# Shaping an antibody Fv against ribosomal protein bS16

The target was bS16, a protein of the small subunit of the bacterial ribosome.

Target sequence: MVSIKLARTGTKHQAHYRFVVLDRKKPTNGAVIETLGYYDPNPKEPKIEVSEERVAYWLGLGAQPTDSVRNLLKHNGIWQRFVASQVAK

Starting Fv: VH: QVQLVQSGPEVKKPGASVKVSCKASGYTFTDHDISWVRQAPGQGLEWLGWINPNLGRENYAQKFQGRVTMTTDTSTSTASMELRSLRSDDTAVYYCARIQLFGIKHVPGIVVEVLDPWGQGTLVTVSS VL: DIQMTQSPVSLSASVGDRVTITCRASQSIGLNLNWYQQKPGRAPKLLIYYFSNLHTGGPSRFSGRGSETEFSLTISSLQPEDFATYYCQQSLYSEYTFGQGTKLEIK

This is the structural model for those sequences.
């Protein structure tokens, strides 16, 4: 099963994050499958920059977002639009 | 097999600009960032920045901020780096490299960044 | 901002020797250290990531260790193809920085 998670990057004092897709069930270290976007929590208005199309693709295949990822996707509306698109099927 | 194939060598005069291209194959170009690193003759490695081909997000090393521009063309799977206001100490081999990420099994939440693979390099010579 | 200092800058050794190359970070990088091998006229090649993980296809004679600010790369029994320049690199912070390199030459 693949997951969507945050991977820390940025400087010591200004953390940034990548949204990444990886296989959580592998017994060893695993290559990240895809970088979906970035999250900058530092501004007073945190900036979320992700490919909605690629997020929807992976969610549609059953990828499991972490709680942090799901909350961010809810905050920017992508989660709600994905859920709505599944009802229309 | 993932490959990055770079444009040919360039000879430039001080004050000019150079654009180096990097064509990717063997993977989905928009899945990963492309980084640029240079190596002056007989010297070590110096990072210039990276670009994300899907979102266009850029991150430049502070030393090159204002002098470097990175772009991508997703229709040709090509990343490009332009360095302006060239000086003789910009003479170097310029590499593109894919930023690959690995999740570490024993440490939940740890994802590390590596440069893999690298292009073959493009020699840029700046001389008067 | 993080400076990486390698030692030695160069060394000569014979086939079969055990060699160790060190890398010091100017501040803690946890375990976020990579090693690259570069042969003359070639691009660098990933050898070890996250201080101790041998990249797929890499020879088992290469090992890495260390933490925080002090790291080393060890080659247990040098082979002819191991004569190259080795670079450490931190990737914890966005401005990747490399050590100045260690040139390993045949004695």

The site spanned several strands, carrying Arg18, Glu34, Tyr38 and Glu49, and the loops around Gly10 and Gly30. Target residues have no prefix here, while H: and L: mark the binder's heavy and light chains, each numbered sequentially rather than by an antibody scheme. Every structure was a computed model, and every binding outcome a prediction rather than a measurement.

## Step 1

With H:p.Leu55Ile/H:p.Arg57Tyr/H:p.Gly103Ser/L:p.Ser94Thr, the binder ranked alongside the starting design in predicted binding.

In CDR-H2, H:Ile55 stayed against Tyr38 but touched Gly37 instead of Val50. H:Tyr57 gave up the arginine's salt bridge to Glu49 and hydrogen-bonded to His16. H:Ser103 in CDR-H3 added hydrogen bonding to Gly30, as did L:Thr94 in CDR-L3 to Thr9 and Gly10. These gains may have merely offset the lost charge pair, and the starting design was kept.

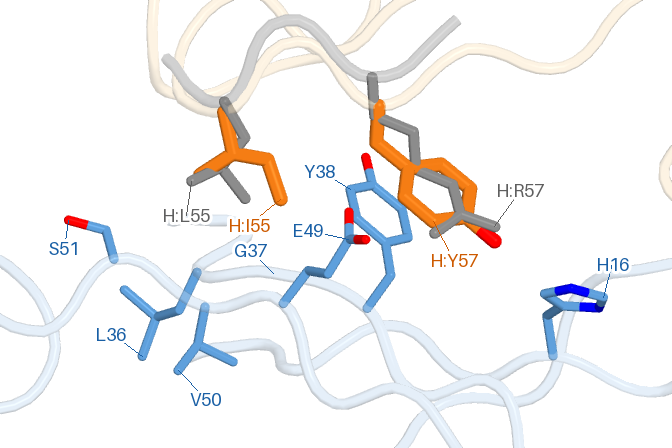
H:p.Leu55Ile/H:p.Arg57Tyr near His16, Tyr38 and Glu49, with old side chains gray, new ones orange and target residues blue. These views use one predicted model apiece and draw its polar contacts as dashes; the text counts only contacts that most of the models share.

## Step 2

H:p.Asn52His/H:p.Leu101Phe appeared to impair predicted binding severely.

H:Asn52 in CDR-H2 had hydrogen-bonded to Tyr38. H:Leu101 in CDR-H3 had rested against Arg18 and Val32, pairing its backbone with that of Val32. The variant could not be placed reliably on the target, so either larger ring might have been responsible. Both swaps were dropped.

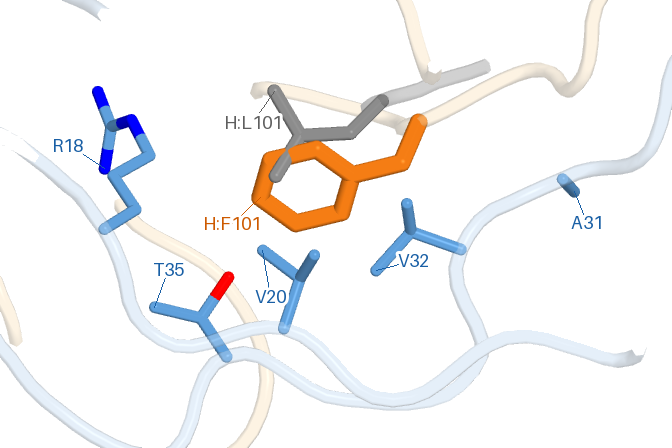
H:p.Leu101Phe overlaid on the earlier pose, near Arg18, Val20 and Val32.

## Step 3

Once H:p.Leu101Tyr was introduced, the modelled interaction weakened sharply.

No dependable pose emerged to show the new contacts. A plausible reading was that the space beside Arg18 and Val32 suited leucine but could not hold a long, rigid phenol. Leucine stayed.

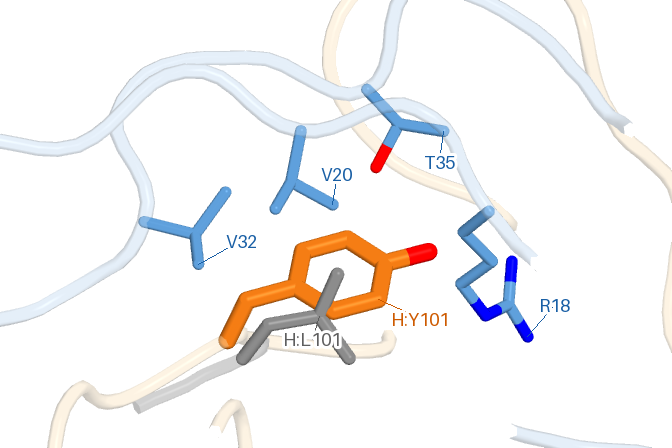
H:p.Leu101Tyr laid onto the earlier pose, among Arg18, Val20, Val32 and Thr35.

## Step 4

When we introduced H:p.Leu101Phe alone, what we saw was much looser predicted binding.

The pose was again uncertain, but this swap was enough for a large loss without the H:52 change of step 2. Since phenylalanine lacks tyrosine's hydroxyl, aromatic bulk beside Arg18 and Val32 was the likelier shared problem. The swap was discarded.

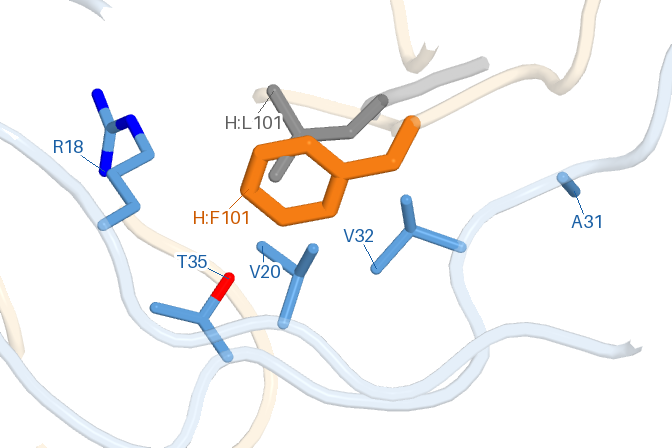
H:p.Leu101Phe superimposed on the earlier pose, beside Arg18, Ala31 and Val32.

## Step 5

After H:p.Phe102Val, the predicted affinity for the target was far lower.

H:Phe102 in CDR-H3 had lain against Ala31, and the variant had no trustworthy placement. Valine may have been too short to cover that small hydrophobic side chain, which suggested that neighbouring loop positions had quite different size requirements. Phenylalanine was retained.

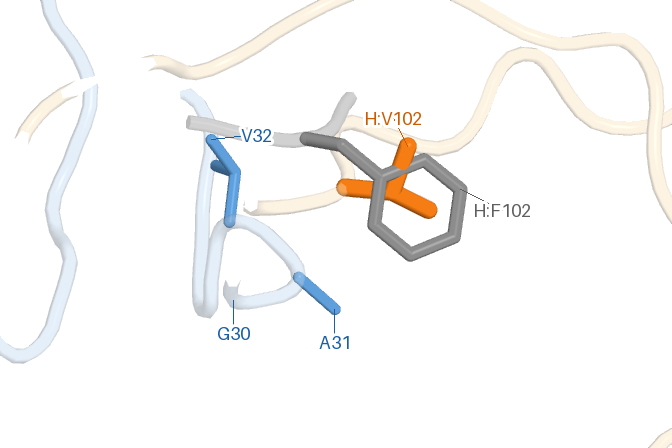
H:p.Phe102Val overlaid on the earlier pose, with Gly30, Ala31 and Val32.

## Step 6

For the modelled complex, H:p.Glu113Pro was an affinity-reducing change.

H:Glu113 in CDR-H3 had formed a salt bridge with Arg18 and a hydrogen bond to Thr9. Proline's side chain could supply neither and might also have bent the loop, although no reliable pose was available to confirm this. The starting design remained the best design so far.

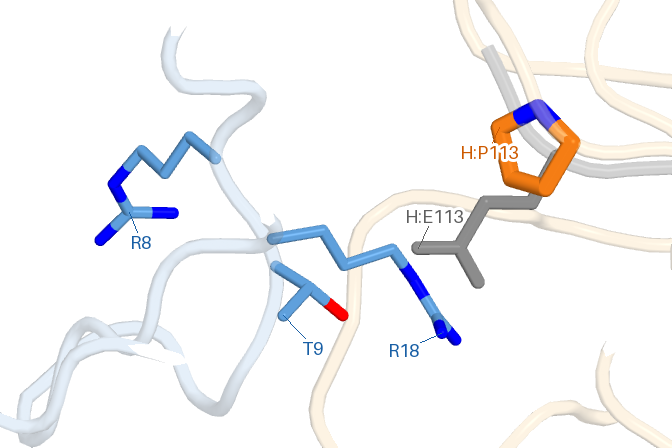
H:p.Glu113Pro laid onto the earlier pose, near Arg8, Thr9 and Arg18.

## Step 7

With H:p.Asp31Ser, the binder ranked far above the best design so far in predicted binding.

H:Asp31 in CDR-H1 had held its negative charge close to that of Glu34. Neutral serine preserved both the packing against Glu34 and the backbone hydrogen bond to Thr35, so relief of repulsion was the likely benefit. Elsewhere, H:Gly109 gained a backbone hydrogen bond to Arg8, while L:Tyr93 lost touch with Lys12. The swap was carried forward.

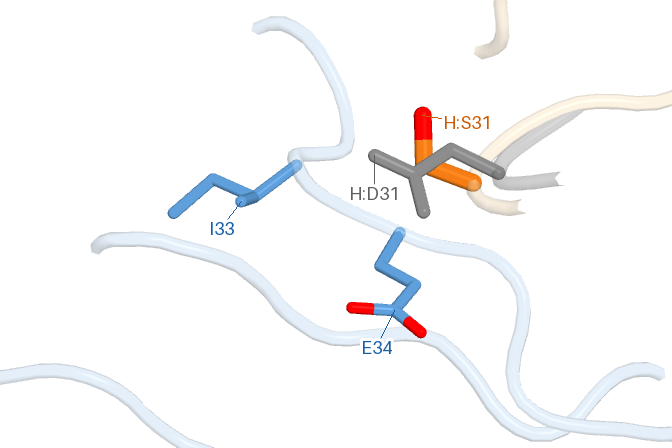
H:p.Asp31Ser beside Ile33 and Glu34.

## Step 8

H:p.Arg57Tyr/H:p.Phe102Tyr appeared to impair computed binding.

H:Tyr57 still leaned on Tyr38 and Glu49, but the arginine's salt bridges to Asp40 and Glu49 vanished. H:Tyr102 met Ala31 as phenylalanine had. Lost charge pairing was a possible cause, yet H:Tyr57 had been tolerated among the swaps of step 1, so the new hydroxyl at H:102 could also have mattered. Neither was kept.

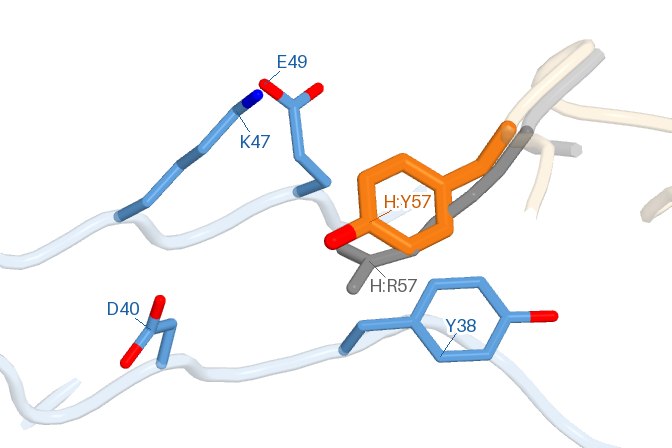
H:p.Arg57Tyr among Tyr38, Asp40, Lys47 and Glu49.

## Step 9

Once H:p.Asp33Leu/H:p.Asn54Asp/H:p.Glu113Thr/L:p.Leu92Glu was introduced, the predicted interaction weakened greatly.

H:Asp33 in CDR-H1 and H:Glu113 had paired with Arg18, H:Asn54 had hydrogen-bonded to Ser51, and L:Leu92 had covered Gly10 and Thr11. Removing the acidic partners of Arg18 probably hurt, but simultaneous swaps and an unresolved pose left the cause open. The set was rejected.

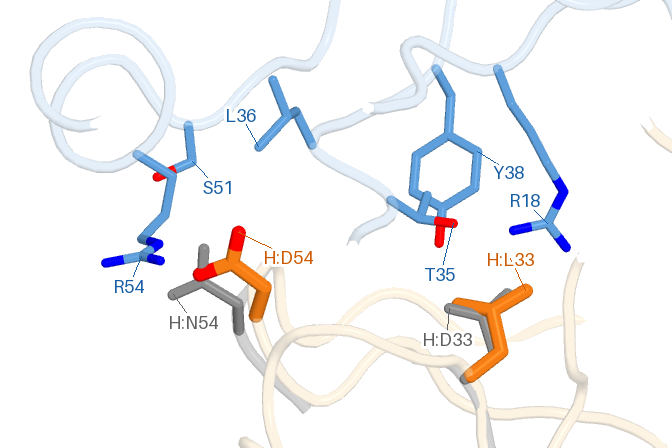
H:p.Asp33Leu/H:p.Asn54Asp overlaid on the earlier pose, near Arg18, Tyr38 and Ser51.

## Step 10

Introducing H:p.Asn52Asp/H:p.Asn54Asp/H:p.Leu101Met/H:p.Gly103Pro gave much looser predicted binding.

The asparagines had hydrogen-bonded to Tyr38 and Ser51, and aspartates would have brought negative charge toward the region of Glu49. The CDR-H3 swaps altered residues that had met Arg18, Val32 and Gly30. Without a credible pose, no single swap could be blamed, and none was adopted.

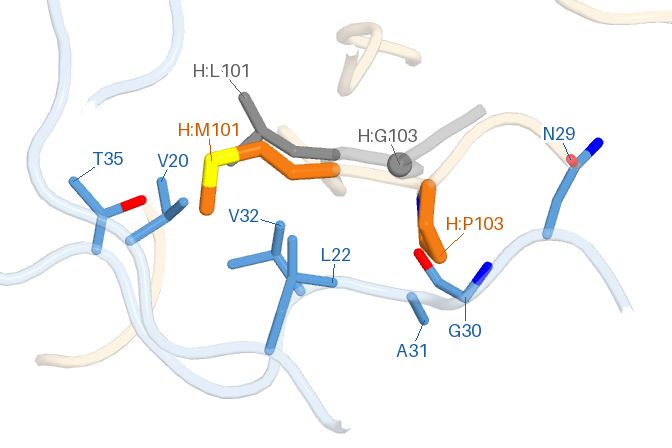
H:p.Leu101Met/H:p.Gly103Pro superimposed on the earlier pose, near Leu22, Gly30 and Val32.

## Step 11

After L:p.Leu92Trp, the expected affinity was about the same.

This CDR-L3 position kept its backbone hydrogen bond to Gly10 and its contact with Gly10 and Thr11, while the indole also reached Thr9. The loop apparently had room for a large ring without rewarding it. The step 7 design remained the best design so far.

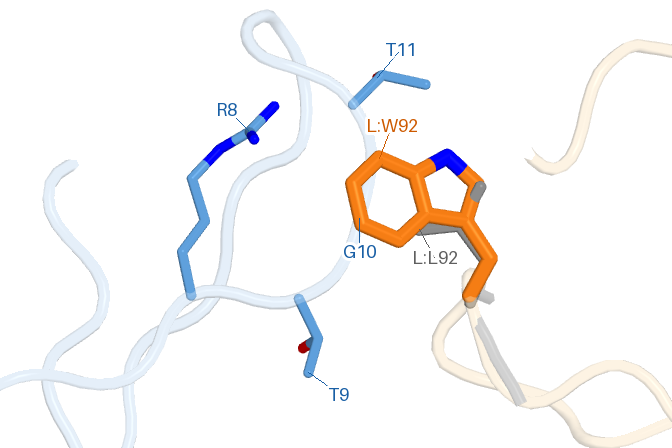
L:p.Leu92Trp alongside Thr9, Gly10 and Thr11.

## Step 12

In the modelled complex, H:p.Leu55Tyr/L:p.Tyr49Arg was a strongly affinity-reducing change.

H:Leu55 had touched Tyr38, Glu49, Val50 and Ser51. Tyrosine lay instead over Leu36, Gly37 and Tyr38, and H:Asn52 lost its hold on Tyr38, suggesting that the ring had displaced CDR-H2. In the framework, L:Arg49 bonded to the backbone of Asn29, the residue its predecessor had engaged, and it may have shared responsibility. Both swaps were dropped.

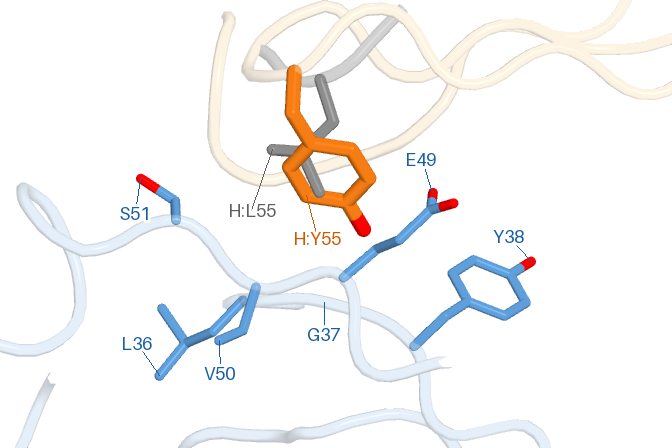
H:p.Leu55Tyr near Leu36, Gly37, Tyr38 and Glu49.

## Step 13

With H:p.Leu55Val/H:p.Gly103Pro/L:p.Leu92Trp/L:p.Glu95Ser, the binder was predicted to rank above the best design so far.

H:Val55 let go of Glu49 but stayed against Tyr38, Val50 and Ser51. H:Pro103 traded glycine's backbone hydrogen bond to Gly30 for packing against Leu22, Gly30 and Ala31, perhaps also stiffening the loop. Proline was thus tolerable here, despite step 10. L:Trp92 kept leucine's contacts, and L:95 made no lasting contact before or after. The gain could not be assigned to one swap, and all were carried forward.

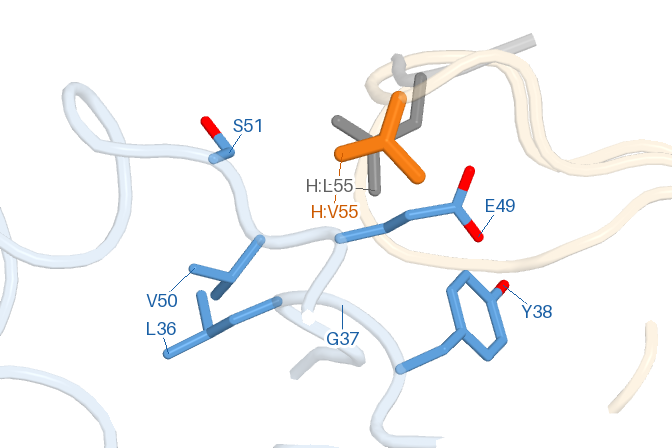
H:p.Leu55Val beside Tyr38, Glu49, Val50 and Ser51.

## Step 14

H:p.Leu101Ile/L:p.Trp92Tyr appeared to improve predicted binding.

H:Ile101 retained leucine's contacts with Arg18 and Val32, consistent with a space suited to a branched aliphatic side chain. L:Tyr92 held on to Gly10 and Thr11 and added packing and a backbone hydrogen bond with Thr9. H:Val111 also gained backbone pairing with Arg8. Either swap might have supplied the benefit, and both were kept.

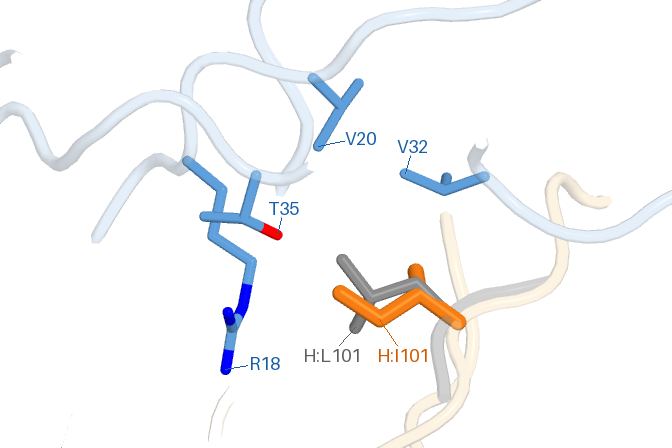
H:p.Leu101Ile among Arg18, Val20, Val32 and Thr35.

## Step 15

After H:p.His32Trp, the computed affinity was far lower.

H:His32 in CDR-H1 had only grazed Val32 and Ile33, whereas tryptophan pressed against the stretch from Val32 to Thr35. Meanwhile, H:Gln100 left Ala31 and L:Tyr92 lost its hydrogen bond to Thr9. The indole may have shifted the binder, but the contacts did not readily explain so large a loss. Histidine stayed.

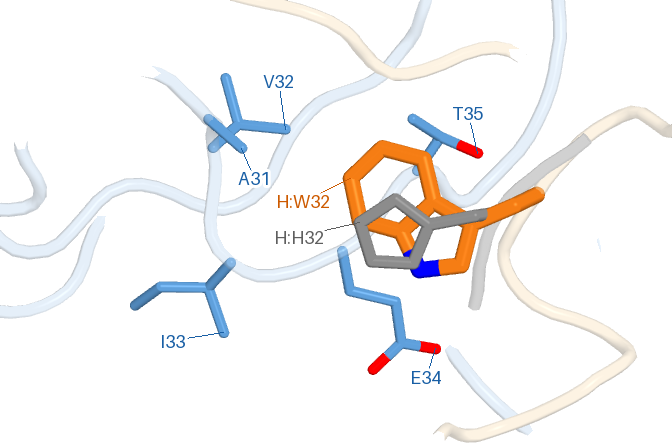
H:p.His32Trp next to Val32, Ile33, Glu34 and Thr35.

## The resulting design

The best design overall came from step 14 and was predicted to bind far better than the start. It carried H:p.Asp31Ser/H:p.Leu55Val/H:p.Leu101Ile/H:p.Gly103Pro/L:p.Leu92Tyr/L:p.Glu95Ser.

Final Fv: VH: QVQLVQSGPEVKKPGASVKVSCKASGYTFTSHDISWVRQAPGQGLEWLGWINPNVGRENYAQKFQGRVTMTTDTSTSTASMELRSLRSDDTAVYYCARIQIFPIKHVPGIVVEVLDPWGQGTLVTVSS VL: DIQMTQSPVSLSASVGDRVTITCRASQSIGLNLNWYQQKPGRAPKLLIYYFSNLHTGGPSRFSGRGSETEFSLTISSLQPEDFATYYCQQSYYSSYTFGQGTKLEIK

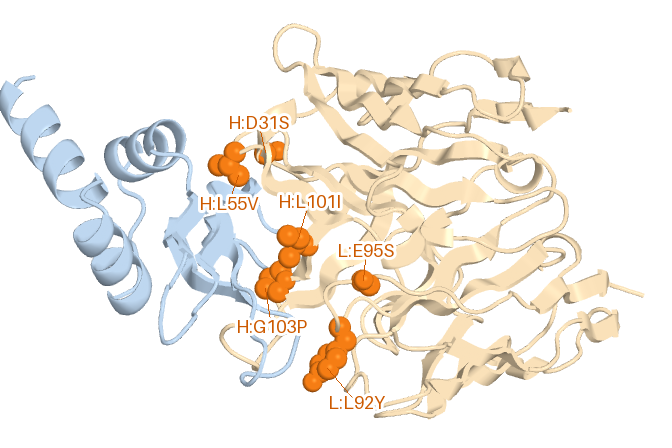
The whole final complex, with the target pale blue, the binder pale orange and side chains that differ from the start as orange spheres.

## What bS16 wanted from a binder

The predictions favored matched charges. The clearest gain came from a small neutral residue at H:31, beside Glu34. The favored designs also kept acids at H:33 and H:113 for Arg18, and arginine at H:57 for Asp40 and Glu49.

They favored closely fitted shapes too: leucine or isoleucine at H:101 against Arg18 and Val32, phenylalanine at H:102 over Ala31, and H:Trp50, H:Asn52 and a compact aliphatic residue at H:55 around Tyr38. Proline at H:103 and tyrosine at L:92 belonged to improved combinations, though neither was tested alone. Backbone hydrogen bonds to Arg8, Gly10, Val32 and Thr35 completed the modelled interface.

The predictions argued against an acid at H:31, aromatic rings at H:101, valine at H:102, proline at H:113 and tryptophan at H:32, and less certainly against tyrosine at H:55. Extra contact from a larger side chain was not, by itself, a sign of better predicted binding.